# Minibinder substitutions against a Paenibacillus mobilisation domain protein

The target is a bacterial mobilisation domain-containing protein from Paenibacillus.

Target sequence: MPAKSLDPQEQLAAYAWLQALGTNIAALGQTKMLSKRRKQQDEGQRLSILGNAMQSIANAAQAKITAELRGTAANKKANDLTVAGNLLQSVGNALRVIAGAGDS

Starting minibinder sequence: EEDDEEVDEEELEEAIEAMERLVAIVKRVWAAGEPTGSEVVQIHRLSKFLGTSDPAAAVKAATRVLNQ

Folding the sequences together gives this model.
Amino acid sequence: MPAKSLDPQEQLAAYAWLQALGTNIAALGQTKMLSKRRKQQDEGQRLSILGNAMQSIANAAQAKITAELRGTAANKKANDLTVAGNLLQSVGNALRVIAGAGDS
Amino acid sequence: EEDDEEVDEEELEEAIEAMERLVAIVKRVWAAGEPTGSEVVQIHRLSKFLGTSDPAAAVKAATRVLNQ
């Protein structure tokens, strides 16, 4: 029965990988939207939405986990700034998802 | 037809399978909420695999999954 969860630090790393992948996918989406071919523009838009959704989820999760770890943080001010940074990024990513999906 | 040139077919198939699983988790979490502990383990494994695989394979996999 291989059912186990990651500890908080491992979860932060997991979401860092999701964030990195999302950034690469969004960059591909932006690159494809440079094409004059409508089909590639549409694919680029969908890739950008997916990449931003990945980043939004990752940033929100990292903010939540970092906030939960505050009690054991060696530097609570740095911890609070990290939470705020992740929340700002998550909101920005989500707004880009909403803007892209709202065209439907 | 393909500007991907020399993407290993076996590597591409692995990337497509990984991306399908990851996108399914992403869509569920986006719509419904927080991933389960098992899903976080899979997010780690799948995102790391895709993030360290051949970039051409990962890009083709994402495009293919989104065109389904």

Every structure and binding outcome here comes from computational prediction, and none has been measured.

1. The starting design is the first incumbent, the best so far, on which substitutions are made. In its first helix, V26 rests against target M54. Would V26F be a gain or a loss for binding? A large loss is predicted, and V26 stays. The variant cannot be placed on the target with confidence, so its contacts are unknown. A phenyl ring probably needs more room than this valine site offers.

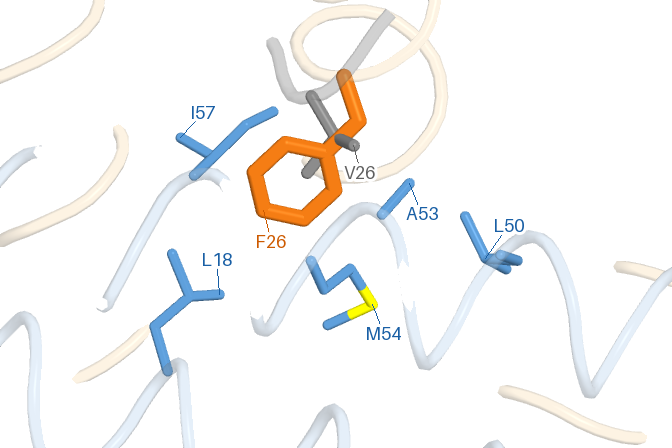
V26F, with the old side chain in gray, the new one in orange and target L18, L50, A53, M54 and I57 in blue. Each close-up shows one of several predicted models, with close polar atoms joined by dashes; the description keeps to bonds found in a majority of the models.

2. Binder E34, in a loop, forms a salt bridge with target K64. What is the expected effect of E34Q? It is expected to diminish binding, so the incumbent stands. No reliable bound arrangement emerges. Glutamine keeps roughly the shape of glutamate without its charge, which suggests that the attraction to lysine helps in the starting design.

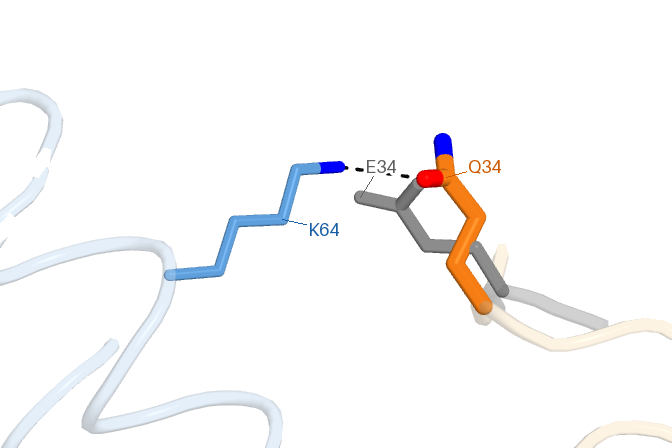
E34Q beside target K64.

3. A62, in the binder's third helix, sits against target I25. Does A62L favour or disfavour binding? It strongly disfavours predicted binding and is dropped. The modelled complex is too uncertain to show what leucine touches. Alanine lets helices approach closely, and a larger side chain may wedge them apart.

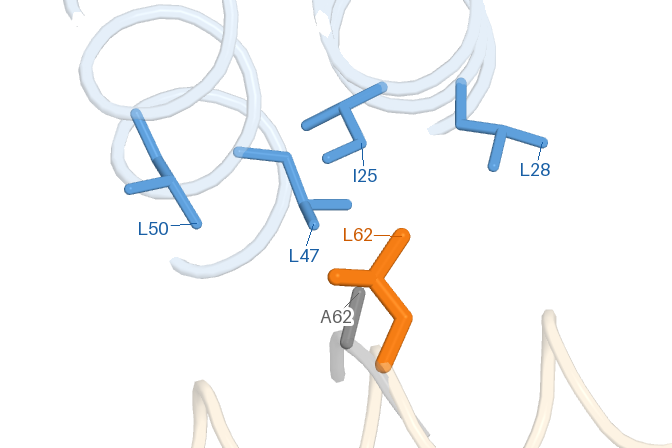
A62L with target I25, L28, L47 and L50.

4. W30, in the binder's first helix, lies across target A53, S56, I57, A94 and V97. Should we expect W30L to boost binding? No, expect a decline, so tryptophan is retained. The design has no dependable placement on the target. Leucine is also hydrophobic, but it probably cannot span the patch covered by the broad indole ring.

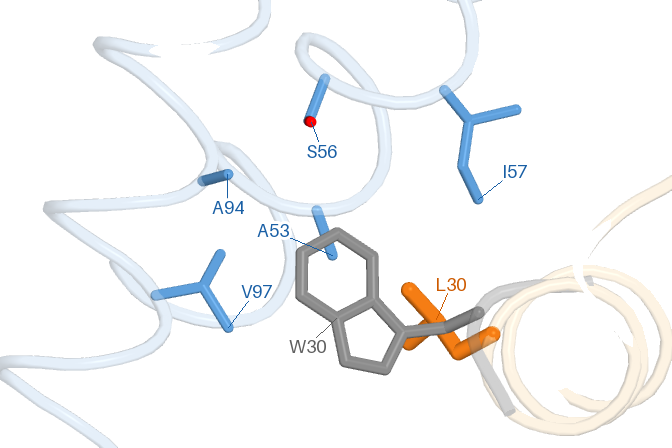
W30L with target A53, S56, I57, A94 and V97.

5. The binder's loop residue P35 grazes target Y15, while V40, in its second helix, contacts target Q11 and Y15. Do P35L and V40I together damage binding? They do: predicted binding suffers badly, and neither is kept. The new contacts cannot be assigned with confidence. Extra bulk near Y15 could crowd the interface, but this design cannot tell us which substitution is responsible.

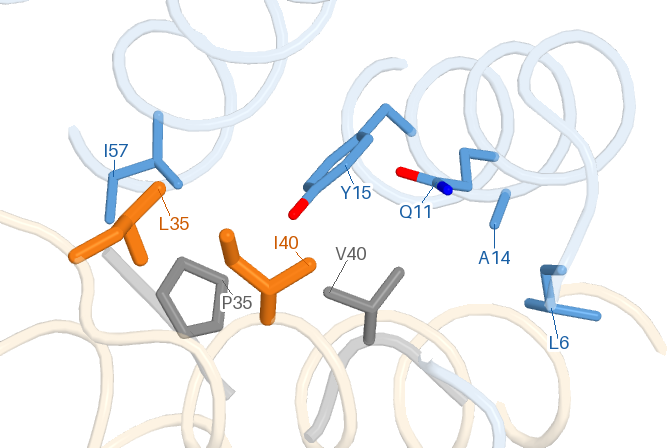
P35L and V40I with target L6, Q11, A14, Y15 and I57.

6. L66, in the binder's third helix, nestles against target R46, L47 and L50. Does the L66W design outperform the incumbent? No, they are predicted to bind about alike, and the incumbent stays. Tryptophan contacts target R46 and L50 and hydrogen bonds to the R46 backbone. However, the L47 contact disappears, as does a hydrogen bond from binder N67 to target E43. The gains and losses may cancel.

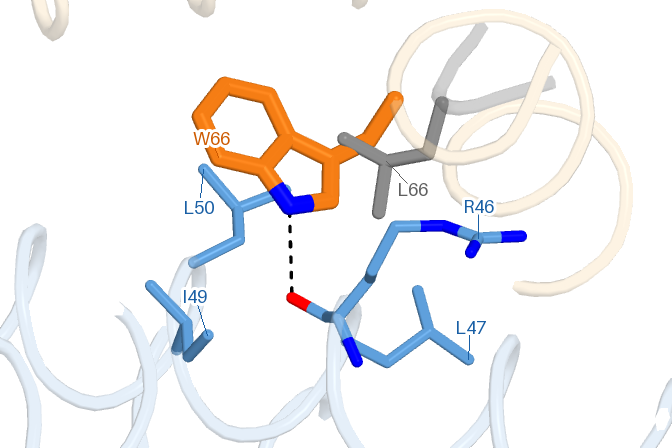
L66W with target R46, L47, I49 and L50.

7. The same binder leucine, against target R46, L47 and L50, now becomes flexible methionine. Would L66M be a gain or a loss? Neither, according to the prediction, so it is not adopted. Methionine keeps only the contact with target L50. That this costs so little suggests the position accepts several hydrophobic shapes.

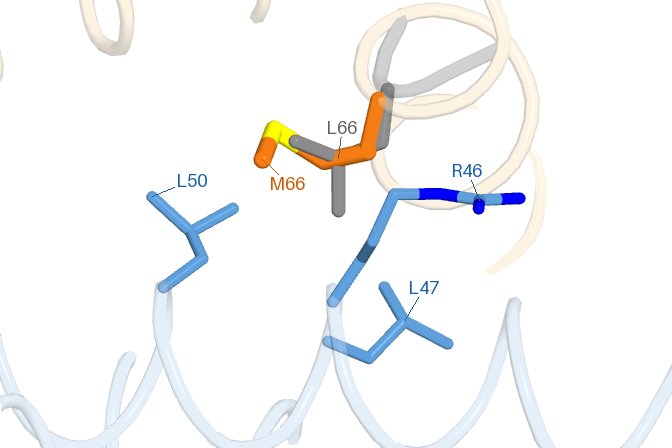
L66M with target R46, L47 and L50.

8. S47, in the binder's second helix, lies against target W17 and L18. What effect should S47Y have on binding? It is expected to diminish binding sharply, and serine remains. No trustworthy complex is obtained. The likely difficulty is size, since tyrosine brings a whole aromatic ring to a spot where a short serine already reaches the target.

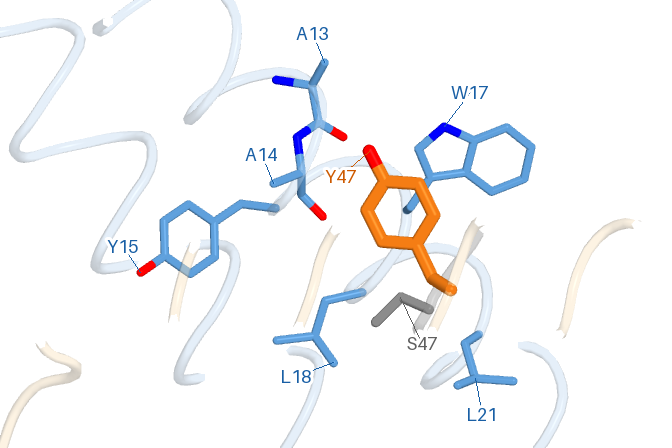
S47Y, overlaid on the earlier design's pose, with target residues including A14, W17, L18 and L21.

9. The binder's own L50, in its second helix, meets target L21. Does L50M favour or disfavour binding? It heavily disfavours binding in the model and is discarded. Where the methionine would sit is uncertain. Although the exchange looks mild, a flexible, unbranched chain may fail to reproduce the fit of one leucine against another.

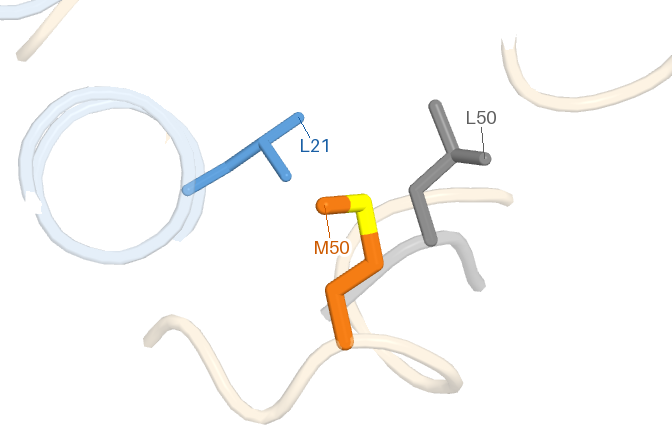
Binder L50M, overlaid on the earlier design's pose, with target L21.

10. V29, in the binder's first helix, presses against target I57. Is V29R likely to boost binding? No, a steep decline is predicted, and the incumbent holds. The variant settles into no convincing bound position. Arginine is long and charged, so it is probably a poor substitute for a compact hydrocarbon facing isoleucine.

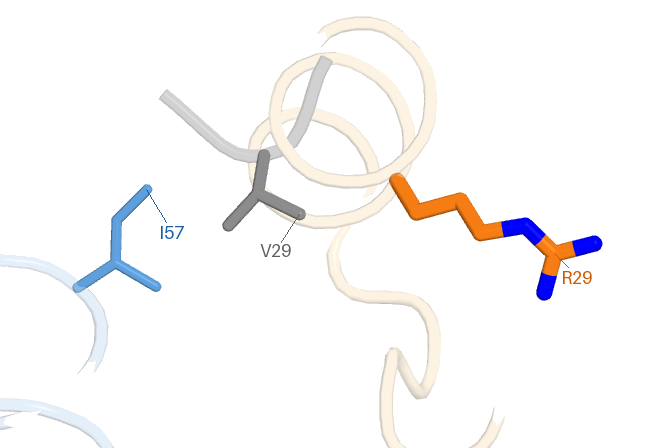
V29R, overlaid on the earlier design's pose, with target I57.

11. In the binder's loop, P35 makes only glancing contact with target Y15. Does P35A damage binding? It does not: predicted binding improves, and this design becomes the incumbent. Alanine brushes Y15 just as lightly, so the contacts do not explain the gain. Removing proline's backbone constraint might let the loop settle more comfortably.

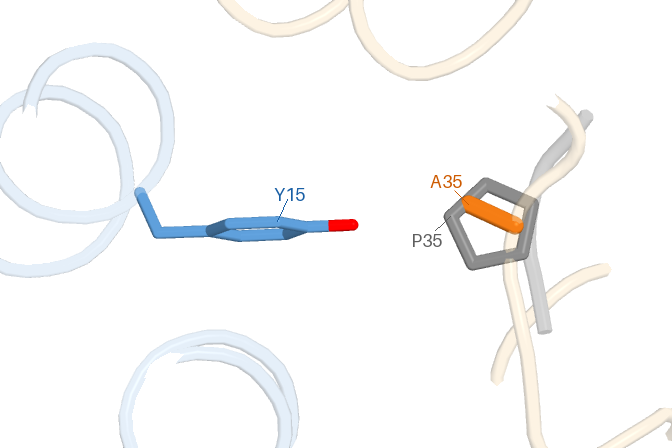
P35A beside target Y15.

12. With P35A carried forward, binder S47 still adjoins target W17 and L18. Does the S47H design outperform the incumbent? No, its predicted binding falls far short, and it is set aside. Its interface cannot be modelled reliably. Histidine and tyrosine differ in chemistry but both carry rings, which strengthens the inference that this site has little spare room.

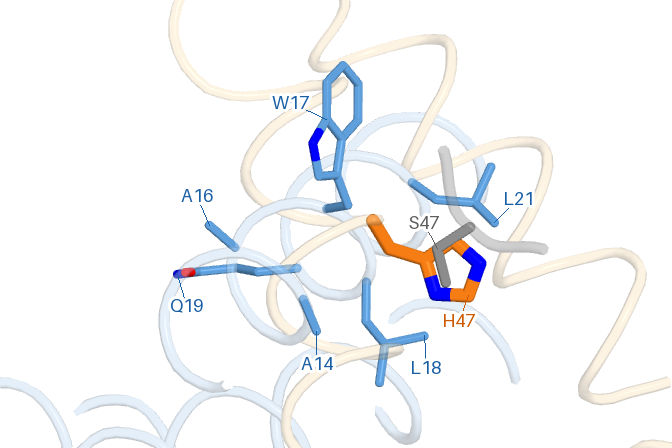
S47H, overlaid on the earlier design's pose, with target residues including A14, W17, L18 and L21.

13. Binder L66 contacts target R46, L47 and L50. Would shortening it by L66V be a gain or a loss? A predicted gain, and the new incumbent carries both P35A and L66V. Valine keeps the same partners. Relative to the previous incumbent, binder M19 and A62 pick up packing against target I25, and binder N67 against target E43. The site tolerates tryptophan and methionine, but a compact side chain may let the surrounding surfaces draw closer.

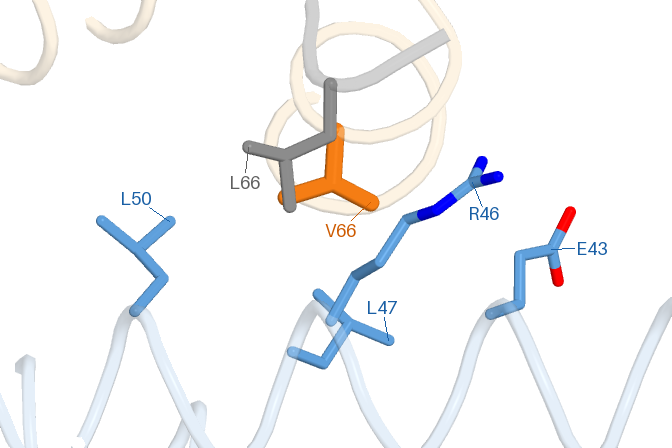
L66V with target E43, R46, L47 and L50.

14. In the binder's second helix, V40 touches target Q11 and Y15, and H44 touches target L6 and A14. What is the expected effect of V40N together with H44F? The pair is expected to diminish binding greatly, and neither goes forward. The bound structure is uncertain. Asparagine makes a hydrophobic contact polar, and phenylalanine removes histidine's polar atoms while adding a little bulk. Either or both could be at fault.

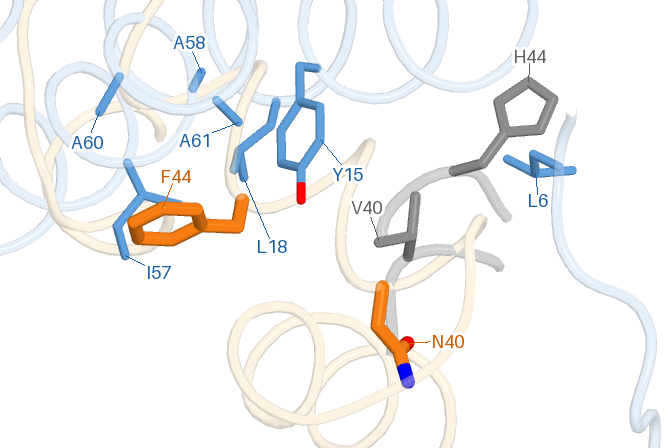
V40N and H44F, overlaid on the earlier design's pose, with target residues including L6, Y15, L18 and I57.

15. Binder V40, against target Q11 and Y15, now changes alone. Does V40A favour or disfavour binding? It is predicted to disfavour binding severely, so valine stays. There is no reliable interface to inspect, but alanine plausibly leaves a gap where valine's methyl groups sit. This shows the position is sensitive in its own right, though it does not settle the cause in designs 5 and 14.

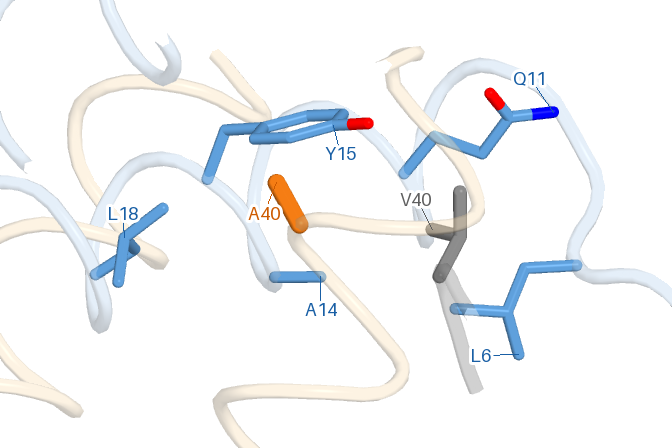
V40A, overlaid on the earlier design's pose, with target L6, Q11, A14, Y15 and L18.

16. N67, in the binder's third helix, hydrogen bonds to target E43 and R46 and also leans against E43. Should we expect a boost from N67S? No, expect binding to decline, leaving the incumbent in place. Serine keeps a hydrogen bond to E43 but loses the packing there and the bond to R46. Asparagine's longer amide side chain seems better able to engage both partners.

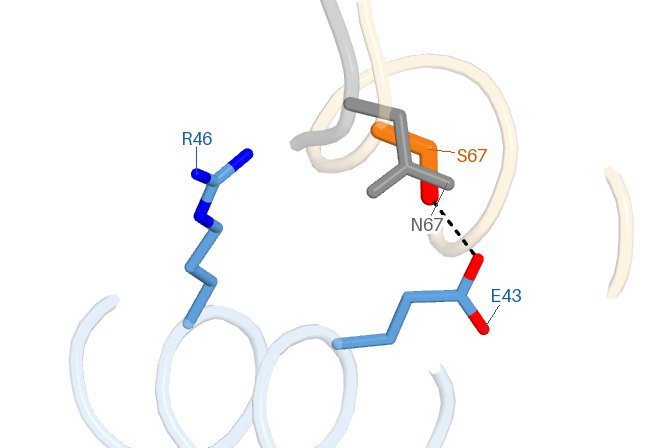
N67S with target E43 and R46.

17. In the incumbent, the binder's loop residue E34 only skims target K64. Does E34N damage binding? It does not: predicted binding is about stable, and the incumbent is retained. Asparagine makes no consistent contact with the target. Removing the charge is costly in design 2, where there is a salt bridge to lose. Here that interaction has already faded, which may explain the difference, although the replacement residues also differ.

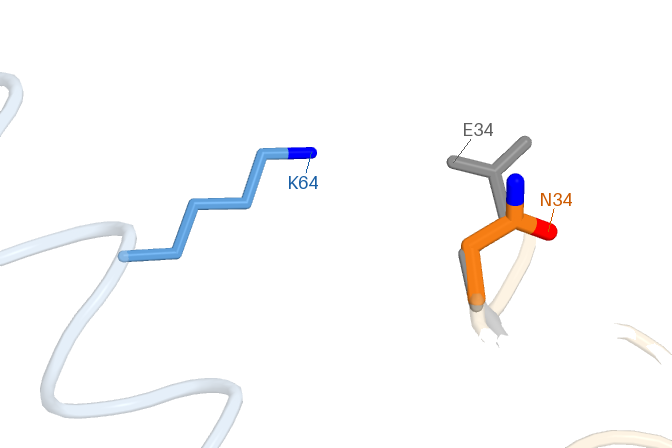
E34N beside target K64.

18. E1, in the binder's N-terminal loop, has no lasting contact with the target, while V59, in its third helix, rests on target L28. Does a design with E1N and V59R outperform the incumbent? Yes, its predicted binding is far better, and both substitutions are kept. R59 still packs against L28, N1 lightly touches target Q40, and binder E2 gains a salt bridge with target K32. Arginine's hydrocarbon stem may stand in for valine, while the altered charges may help reposition the binder's acidic tail. Neither substitution is tested alone, so the credit cannot be divided.

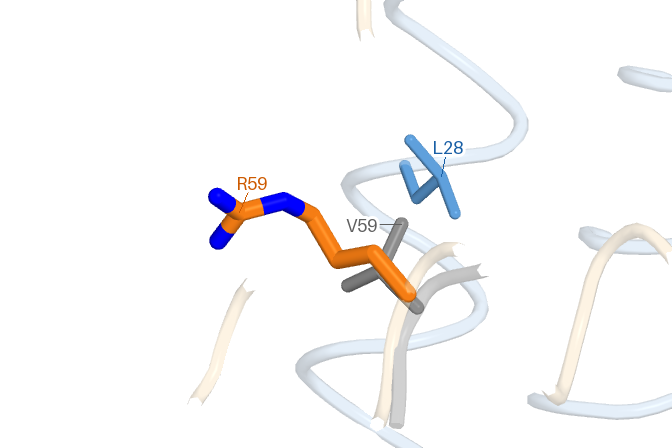
V59R beside target L28.

The best design overall is design 18, which carries E1N, P35A, V59R and L66V. It is predicted to bind far better than the starting design, and its interface is modelled with confidence.

Final sequence: NEDDEEVDEEELEEAIEAMERLVAIVKRVWAAGEATGSEVVQIHRLSKFLGTSDPAAARKAATRVVNQ

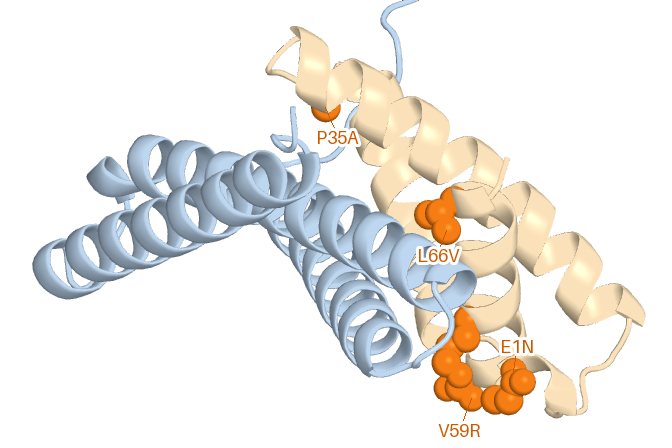
The whole final complex, with the target in pale blue, the binder in pale orange and the side chains that differ from the start as orange spheres.

Against this target, the predictions favour a closely fitted, largely hydrophobic surface spread over three binder helices. In the first, they favour compact valines at 26 and 29, against target M54 and I57, and the broad ring of W30 over target A53, I57, A94 and V97. Binder M19, L22 and V23 add packing, though they are not varied. In the second helix, they favour V40 against target Q11 and Y15, a small residue at 47 against target W17 and L18, and leucine at 50 against target L21.

In the third helix, the favoured residues are a small A62 against target I25, a compact V66 against target R46, L47 and L50, and N67 hydrogen bonding to target E43 and R46. Outside the helices, alanine is preferred to proline at binder position 35, and the charge at 34 appears dispensable once its salt bridge has faded. Binder N1 and R59 are favoured as a pair, accompanied by a salt bridge from binder E2 to target K32.

The predictions argue against adding bulk at binder positions 26, 47 and 62, trimming the side chains at 30, 40 and 67, placing arginine at 29, or exchanging leucine for methionine at 50.